# Substitutions in a nanobody directed at a DUF6265 protein

The target is a DUF6265 domain-containing protein from Hyphomonadaceae: MKNYILSLTLLCGIAPSASATPPLNPYLTWMSGCWTSESSDYREVWSTDEGSYLFGYALSYDANGAVVFFEQMRIDLFPNDTLIQTFNAYPKGIGPSSFVRTEWDQALITFENAEHDYPQRIKYFATGNGLGAEISLIDGSQARRFEFVRCASN

The starting binder is a 125-residue nanobody: QVQLQESGGGLVQPGGSLRLSCAASGLTVSDYDMGWFRQAPGKEREFVAMIFGSSDITDYADSVKGRFTISRDNGKNTVYLQMDSLKPEDTAVYYCAAAKYIFRFVTHAVAYDSWGQGTQVTVSS

The two are predicted to dock like this:
Amino acid sequence: MKNYILSLTLLCGIAPSASATPPLNPYLTWMSGCWTSESSDYREVWSTDEGSYLFGYALSYDANGAVVFFEQMRIDLFPNDTLIQTFNAYPKGIGPSSFVRTEWDQALITFENAEHDYPQRIKYFATGNGLGAEISLIDGSQARRFEFVRCASN
Amino acid sequence: QVQLQESGGGLVQPGGSLRLSCAASGLTVSDYDMGWFRQAPGKEREFVAMIFGSSDITDYADSVKGRFTISRDNGKNTVYLQMDSLKPEDTAVYYCAAAKYIFRFVTHAVAYDSWGQGTQVTVSS
């Protein structure tokens, strides 16, 4: 075992283990608040939470500003001392669906349900002053990316 | 006011092809999420295909993948559904639908706020 083994160990090393899973902020504080699409056709609101749950709702608008679709949501962060995080969706006129967290770091969280038709993967991530999302099939194909900005103060 | 007008339906034998058209007025098809749904008698409307606004990203129901292709022609403000290798189970009324912004529910009819009147597709020998 020579000097290259030491370098190889450094390349594969302990620092990547520190980045493997643990979020620096386990309460999704970068996700909280009011978010809108640039065209104001869509609004998504998440509670501020320092506990076990994030509650949210989403509204879709037609061209006249009337609400034509809504969804209620709940993210379970630490429910009942389990370490399983879920995204739970309760959309207008559709039965509820649940997605299990498969990825979580400081500025990103991913939820998956392989049995859902589409999407099977829901990803949220911070984008500087904004919130990003991506939906896709479970293998990442058919991905659509969304960009949200903070709601204006009314 | 938004209007969606489907055309191109008809009677076809198994293994045949049809192309459905959805001509839009009152909206620009490149700015809207556009979808095709179908409804057989006694069943709920089911998702067939969709194309996202401002992109060419598409999604298809598993039952039609590889056989159906959604596309749009911005110059004609029209969305198409090319249906190949048709089967008797594809028999339904086909509806064009539109919404300005759908995030997680692009495959669900309730998320679409504008609808055409439908065109009948019948696949039988």

Residues are numbered sequentially along each chain, not by an antibody scheme. The site lies mostly on the target's strands, where aromatic residues (Tyr42, Phe69, Phe146, Phe148) mingle with charged ones (Asp41, Glu71, Arg144). Target loops add Asp117, Tyr118 and Gln142. The nanobody engages this surface mainly through CDR3.

All structures and changes in binding described here are predicted, not measured. Each step modifies the parent, the best design so far.

## Step 1: alanine 111 to valine, aspartate 113 to histidine

Introduced together, these CDR3 substitutions severely compromise predicted affinity. In the parent, Ala111 rests against the target's Phe69, and Asp113 against its Val68. The variant cannot be placed reliably, so there are no new contacts to explain the loss.

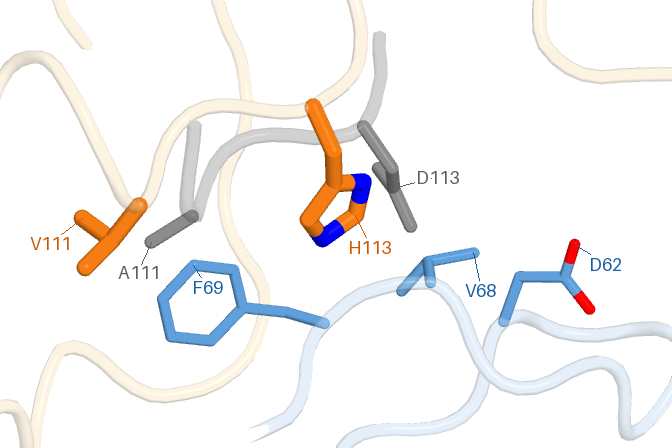
Alanine 111 to valine and aspartate 113 to histidine, with old side chains gray, new ones orange, and target Asp62, Val68 and Phe69 blue. These views use one predicted model apiece and draw its polar contacts as dashes; a bond that most other predictions lack is treated as absent in the text.

## Step 2: arginine 104 to isoleucine, alanine 111 to methionine

The model suggests that this pair leaves affinity lower than before. In CDR3, Arg104 forms salt bridges with target Glu44 and Glu71 and hydrogen bonds with target Tyr42 and Tyr124. Isoleucine can make none of these, a plausible cost. However, the variant's position is uncertain, and methionine also replaces the small alanine beside target Phe69.

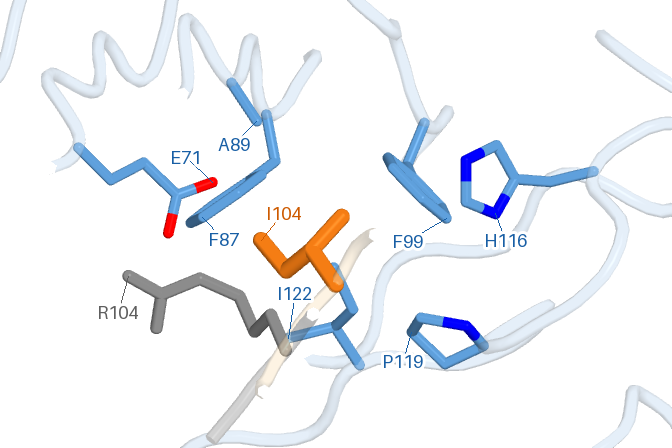
Arginine 104 to isoleucine, near target Glu71, Phe87 and Ile122.

## Step 3: aspartate 33 to isoleucine, lysine 100 to arginine

This variant is predicted to perform far worse than the parent. Asp33 in CDR1 pairs with target Arg144, while Lys100 in CDR3 lies against target Asp41. Isoleucine removes the charge facing Arg144, a likely penalty, although no dependable complex emerges to separate the two effects.

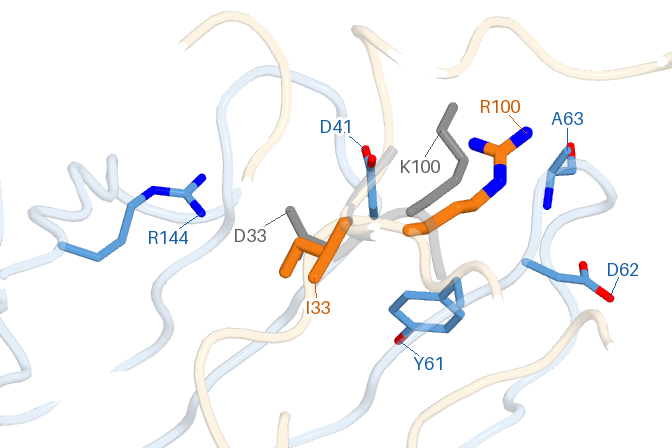
Aspartate 33 to isoleucine and lysine 100 to arginine, overlaid on the parent's pose near target Asp41, Asp62 and Arg144.

## Step 4: tyrosine 32 to histidine, aspartate 113 to leucine

These substitutions give a reduced computed affinity. The parent's Tyr32, in CDR1, only grazes target Ala63, and its Asp113 meets target Val68. These modest contacts do not explain the decline, and the variant's binding geometry is unresolved.

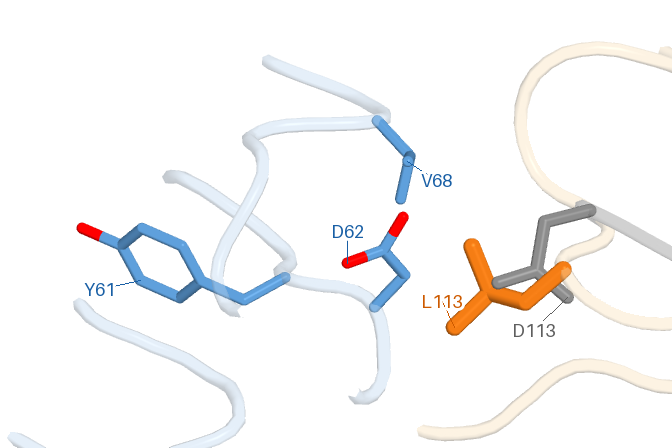
Aspartate 113 to leucine, near target Tyr61, Asp62 and Val68.

## Step 5: tyrosine 32 to tryptophan, phenylalanine 52 to glutamate, phenylalanine 103 to tryptophan

The model puts affinity much lower than before. Phe103 of CDR3 occupies a largely hydrophobic pocket that includes target Tyr42, Ile135 and Phe146, and Phe52 of CDR2 leans on target Arg144. Tryptophan may be too bulky for the pocket, but without a trustworthy structure any of the three substitutions could be responsible. The starting design remains the parent.

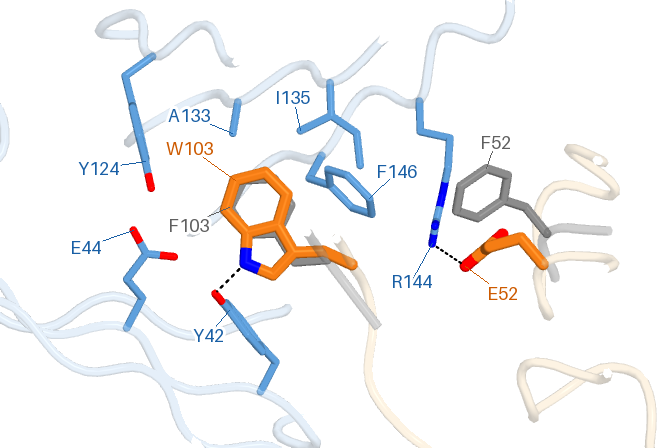
Phenylalanine 103 to tryptophan and phenylalanine 52 to glutamate, near target Tyr42, Ile135, Arg144 and Phe146.

## Step 6: lysine 100 to arginine, phenylalanine 105 to tyrosine

This variant is predicted to outperform the parent, and both substitutions are carried forward. Where lysine simply touched target Asp41, Arg100 forms a salt bridge and also reaches target Asp62 and Ala63. Tyr105 keeps the ring's contacts with target Phe69, Glu71, Pro91 and Ile94 and adds a hydrogen bond to Glu71.

Both CDR3 changes thus add a polar bond to an existing contact, which may explain the gain. Elsewhere, the binder's Gly53 gains a backbone hydrogen bond to target Arg144, while its Phe103 loses touch with target Phe148.

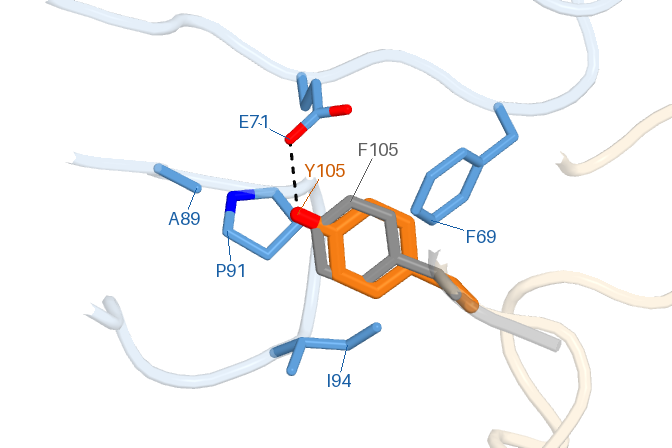
Phenylalanine 105 to tyrosine, near target Phe69, Glu71, Pro91 and Ile94.

## Step 7: tyrosine 105 to phenylalanine, aspartate 113 to methionine

Introduced into the new parent, this pair weakens predicted affinity. Phe105 stays in the same pocket but cannot hydrogen bond to target Glu71, and the binder's Gly53 bond also disappears. Met113 meets target Val68 as aspartate did. The result suggests that the tyrosine hydroxyl is useful, although methionine may share the blame.

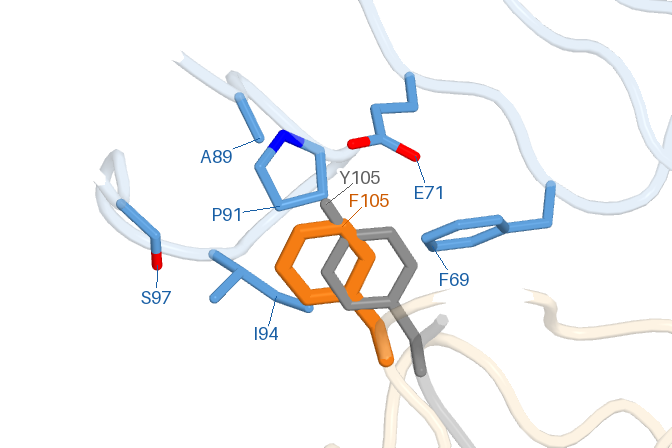
Tyrosine 105 to phenylalanine, near target Phe69, Glu71, Ala89 and Pro91.

## Step 8: tyrosine 32 to histidine, arginine 100 to tyrosine, aspartate 113 to histidine

Modelled affinity ends up lower than before. Tyr100 still lies against target Asp41 and Asp62 but forms no salt bridge, consistent with this acidic patch preferring a positive charge. His32 makes no lasting contact, His113 stays beside target Val68, and the binder's Gly53 bond is again lost.

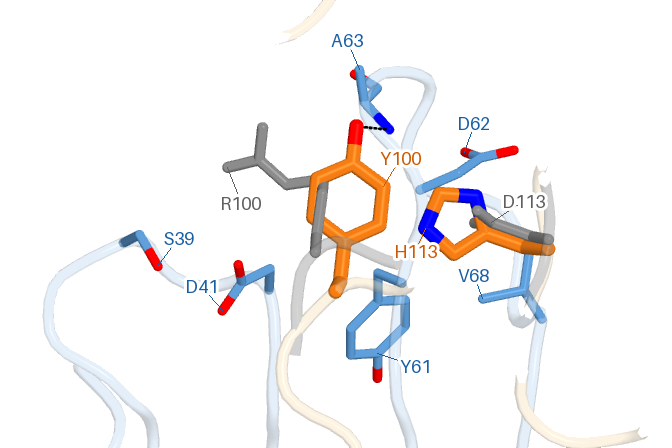
Arginine 100 to tyrosine and aspartate 113 to histidine, near target Asp41, Asp62 and Val68.

## Step 9: phenylalanine 52 to valine, isoleucine 102 to leucine

The variant is expected to bind less well than the parent. Here Phe52 spans target Tyr118 and Arg144, whereas the smaller valine reaches only Arg144, and the neighbouring Gly53 loses its hydrogen bond. Neither residue at CDR3 position 102 engages the target steadily, so position 52 is the likelier cause.

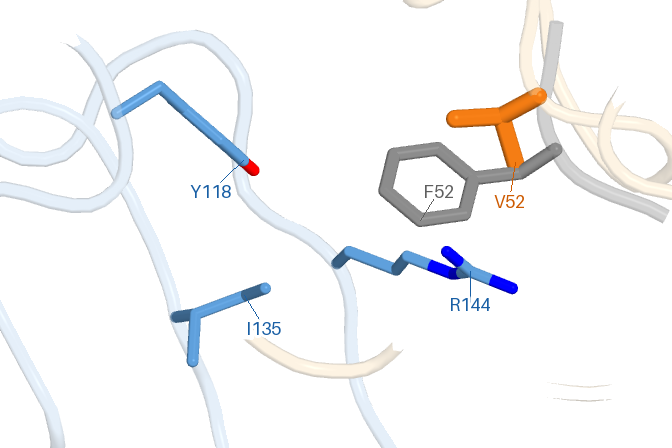
Phenylalanine 52 to valine, near target Tyr118, Ile135 and Arg144.

## Step 10: threonine 58 to aspartate, threonine 107 to arginine

Together these substitutions greatly improve predicted affinity, and the variant becomes the parent. Both threonines only skimmed the target. Asp58 in CDR2 now makes a backbone hydrogen bond to target Gln142, and Arg107 in CDR3 lies along target Asp117 and Tyr118. A long cationic side chain should suit an acid beside an aromatic ring, though its contribution is not isolated. The binder also gains a contact from Phe52 to target Phe146 and a hydrogen bond from Asp59 to target Gln142.

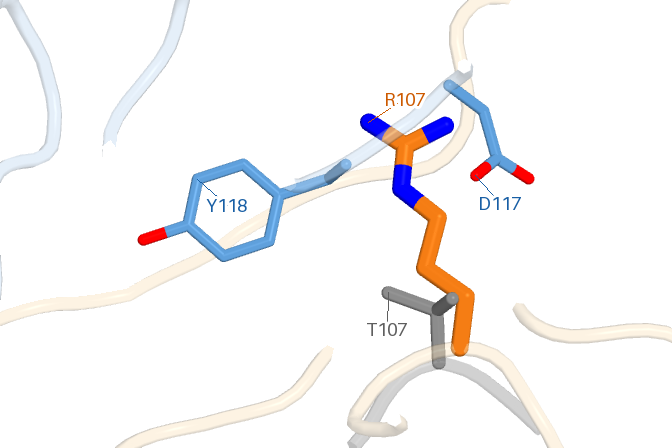
Threonine 107 to arginine, near target Asp117 and Tyr118.

## Step 11: phenylalanine 52 to glutamate, tyrosine 101 to phenylalanine, aspartate 113 to glutamate

The model suggests that these substitutions leave affinity higher than before, and all three are kept. Glu52 gives up the ring's contact with target Phe146 but forms a salt bridge with target Arg144. That arginine also gains a salt bridge from the binder's Asp33 and backbone hydrogen bonds from its Ile102 and Phe103. This network plausibly outweighs the backbone bonds lost at binder Gly53 and Asp58. Glu52 also featured in step 5, so the loss there probably reflects the tryptophans or the different parent.

In CDR3, Phe101 retains its contacts with target Tyr42, Phe146 and Phe148 but loses a backbone bond to target Ser60. Glu113 leaves target Val68 and remains close to the similarly charged target Asp62.

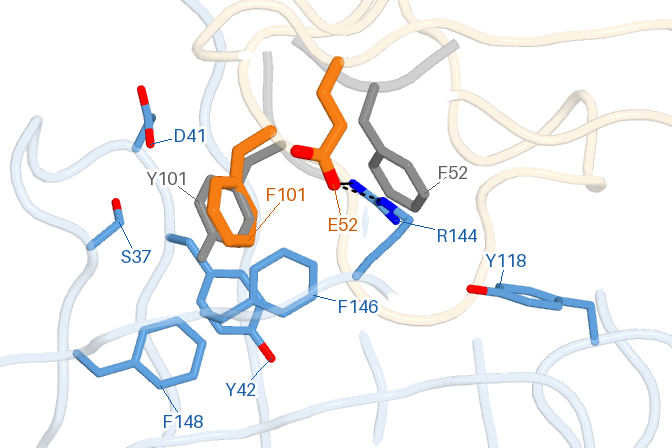
Tyrosine 101 to phenylalanine and phenylalanine 52 to glutamate, near target Tyr42, Arg144, Phe146 and Phe148.

## Step 12: phenylalanine 103 to aspartate, valine 106 to proline

In prediction, this variant performs about on par with the parent, which is retained. Asp103 keeps the contact with target Tyr42 and the backbone bond to target Arg144 but abandons the rest of the pocket. Pro106 touches target Tyr118 as valine did. The binder's Phe101 recovers the backbone bond to target Ser60, yet the contacts do not fully explain why losing so much packing costs so little.

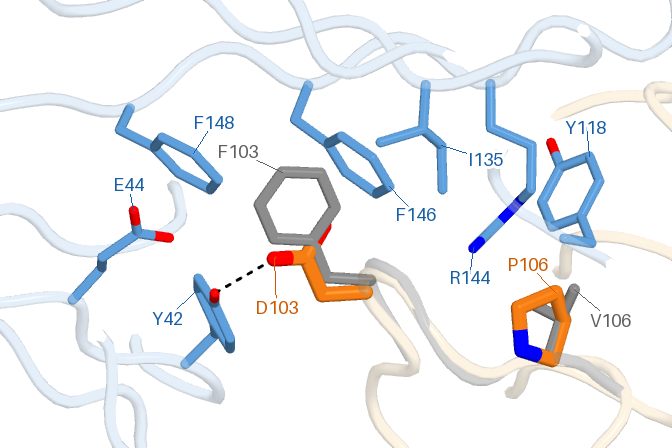
Phenylalanine 103 to aspartate and valine 106 to proline, near target Tyr42, Tyr118, Arg144 and Phe146.

## Step 13: methionine 50 to tyrosine, phenylalanine 103 to leucine, arginine 104 to phenylalanine

This combination compromises computed affinity. Phe104 finds hydrophobic partners, including target Phe87 and Ile135, but forfeits the salt bridge to target Glu71 and the hydrogen bond to target Tyr124. Leu103 fills less of its pocket, while Tyr50 in CDR2 turns a glancing contact with target Arg144 into a hydrogen bond. Given step 2 and the tolerance at position 103 in step 12, losing Arg104 is the most plausible cause.

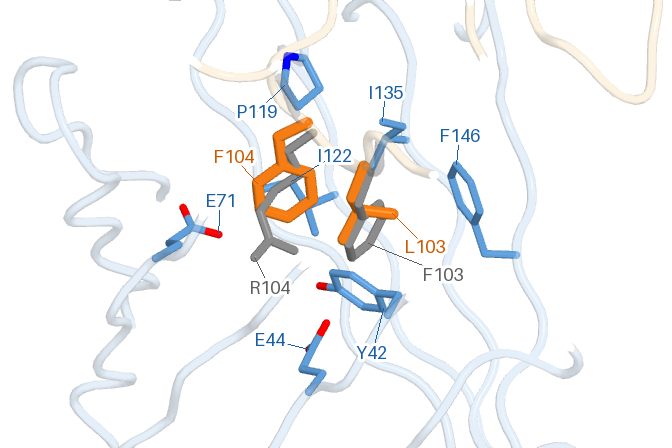
Arginine 104 to phenylalanine and phenylalanine 103 to leucine, near target Tyr42, Glu71, Ile122 and Ile135.

## Step 14: glutamate 52 to methionine, valine 106 to phenylalanine

The model indicates lower affinity than before. Met52 reaches target Phe146, and Phe106 touches target Arg144 as well as Tyr118. However, Arg144 loses its salt bridges to binder positions 33 and 52 and its backbone bonds to positions 102 and 103. Added hydrophobic contact appears to be a poor exchange for that polar network.

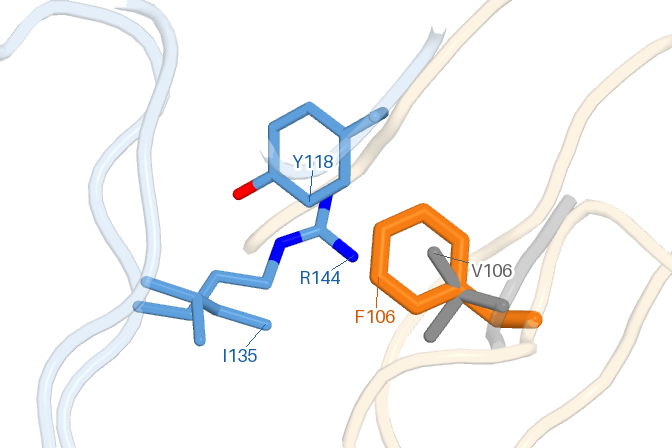
Valine 106 to phenylalanine, near target Tyr118, Ile135 and Arg144.

## Step 15: tyrosine 32 to proline, phenylalanine 101 to leucine

The variant's predicted binding falls far below the parent's. Leu101 still meets target Tyr42 and Phe146 but no longer reaches Ser37, Asp41 or Phe148, suggesting that this surface suits a broad ring. Pro32 loses a faint contact with target Ala63 and may also distort CDR1, so the cause may be shared.

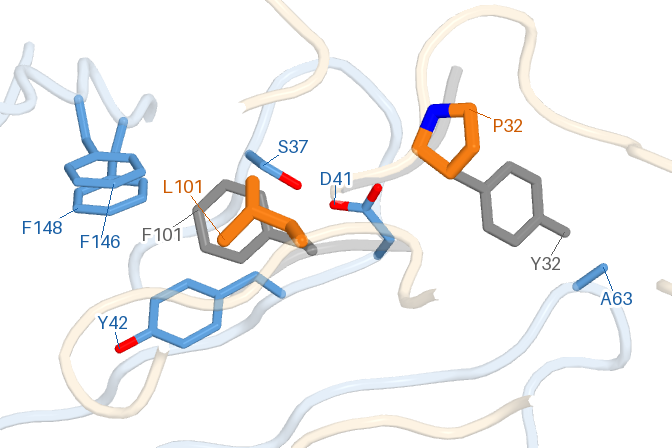
Phenylalanine 101 to leucine and tyrosine 32 to proline, near target Tyr42, Ala63, Phe146 and Phe148.

## The resulting design

The best design is that of step 11, which is predicted to bind far better than the starting nanobody. It carries the new residues Glu52, Asp58, Arg100, Phe101, Tyr105, Arg107 and Glu113.

Its sequence is: QVQLQESGGGLVQPGGSLRLSCAASGLTVSDYDMGWFRQAPGKEREFVAMIEGSSDIDDYADSVKGRFTISRDNGKNTVYLQMDSLKPEDTAVYYCAAARFIFRYVRHAVAYESWGQGTQVTVSS

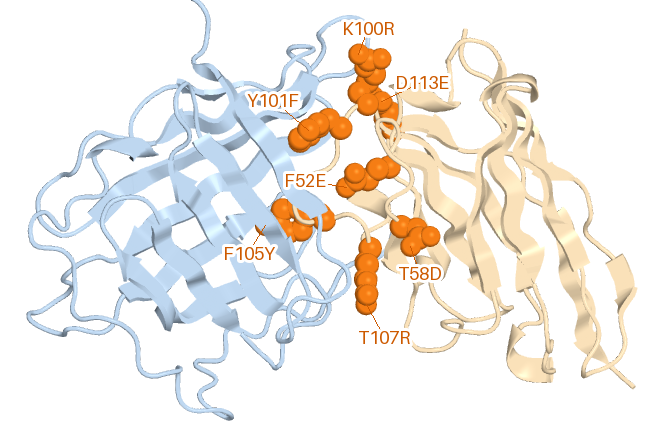
The final complex, with the target pale blue, the binder pale orange and the side chains that differ from the start as orange spheres.

## What the target asks of a binder

The predictions favor a CDR3 that combines aromatic packing with complementary charge. Arginines at 100, 104 and 107 pair with target Asp41, Glu71 and Asp117, respectively. An aromatic ring at 101 covers target Tyr42, Phe146 and Phe148, and tyrosine at 105 lies against target Phe69 while bonding to Glu71. Acidic residues at binder positions 33 and 52, helped by the CDR3 backbone, hold target Arg144.

The predictions disfavor trading the charges at 33, 52, 100 or 104 for hydrophobic or aromatic side chains, or removing the ring at 101. Position 103 can tolerate a smaller residue in at least one setting. Every variant that replaces Tyr32 or removes the acid at 113 is predicted to bind worse, for reasons the contacts leave unclear. Because the substitutions always come in groups, each of these preferences remains an inference.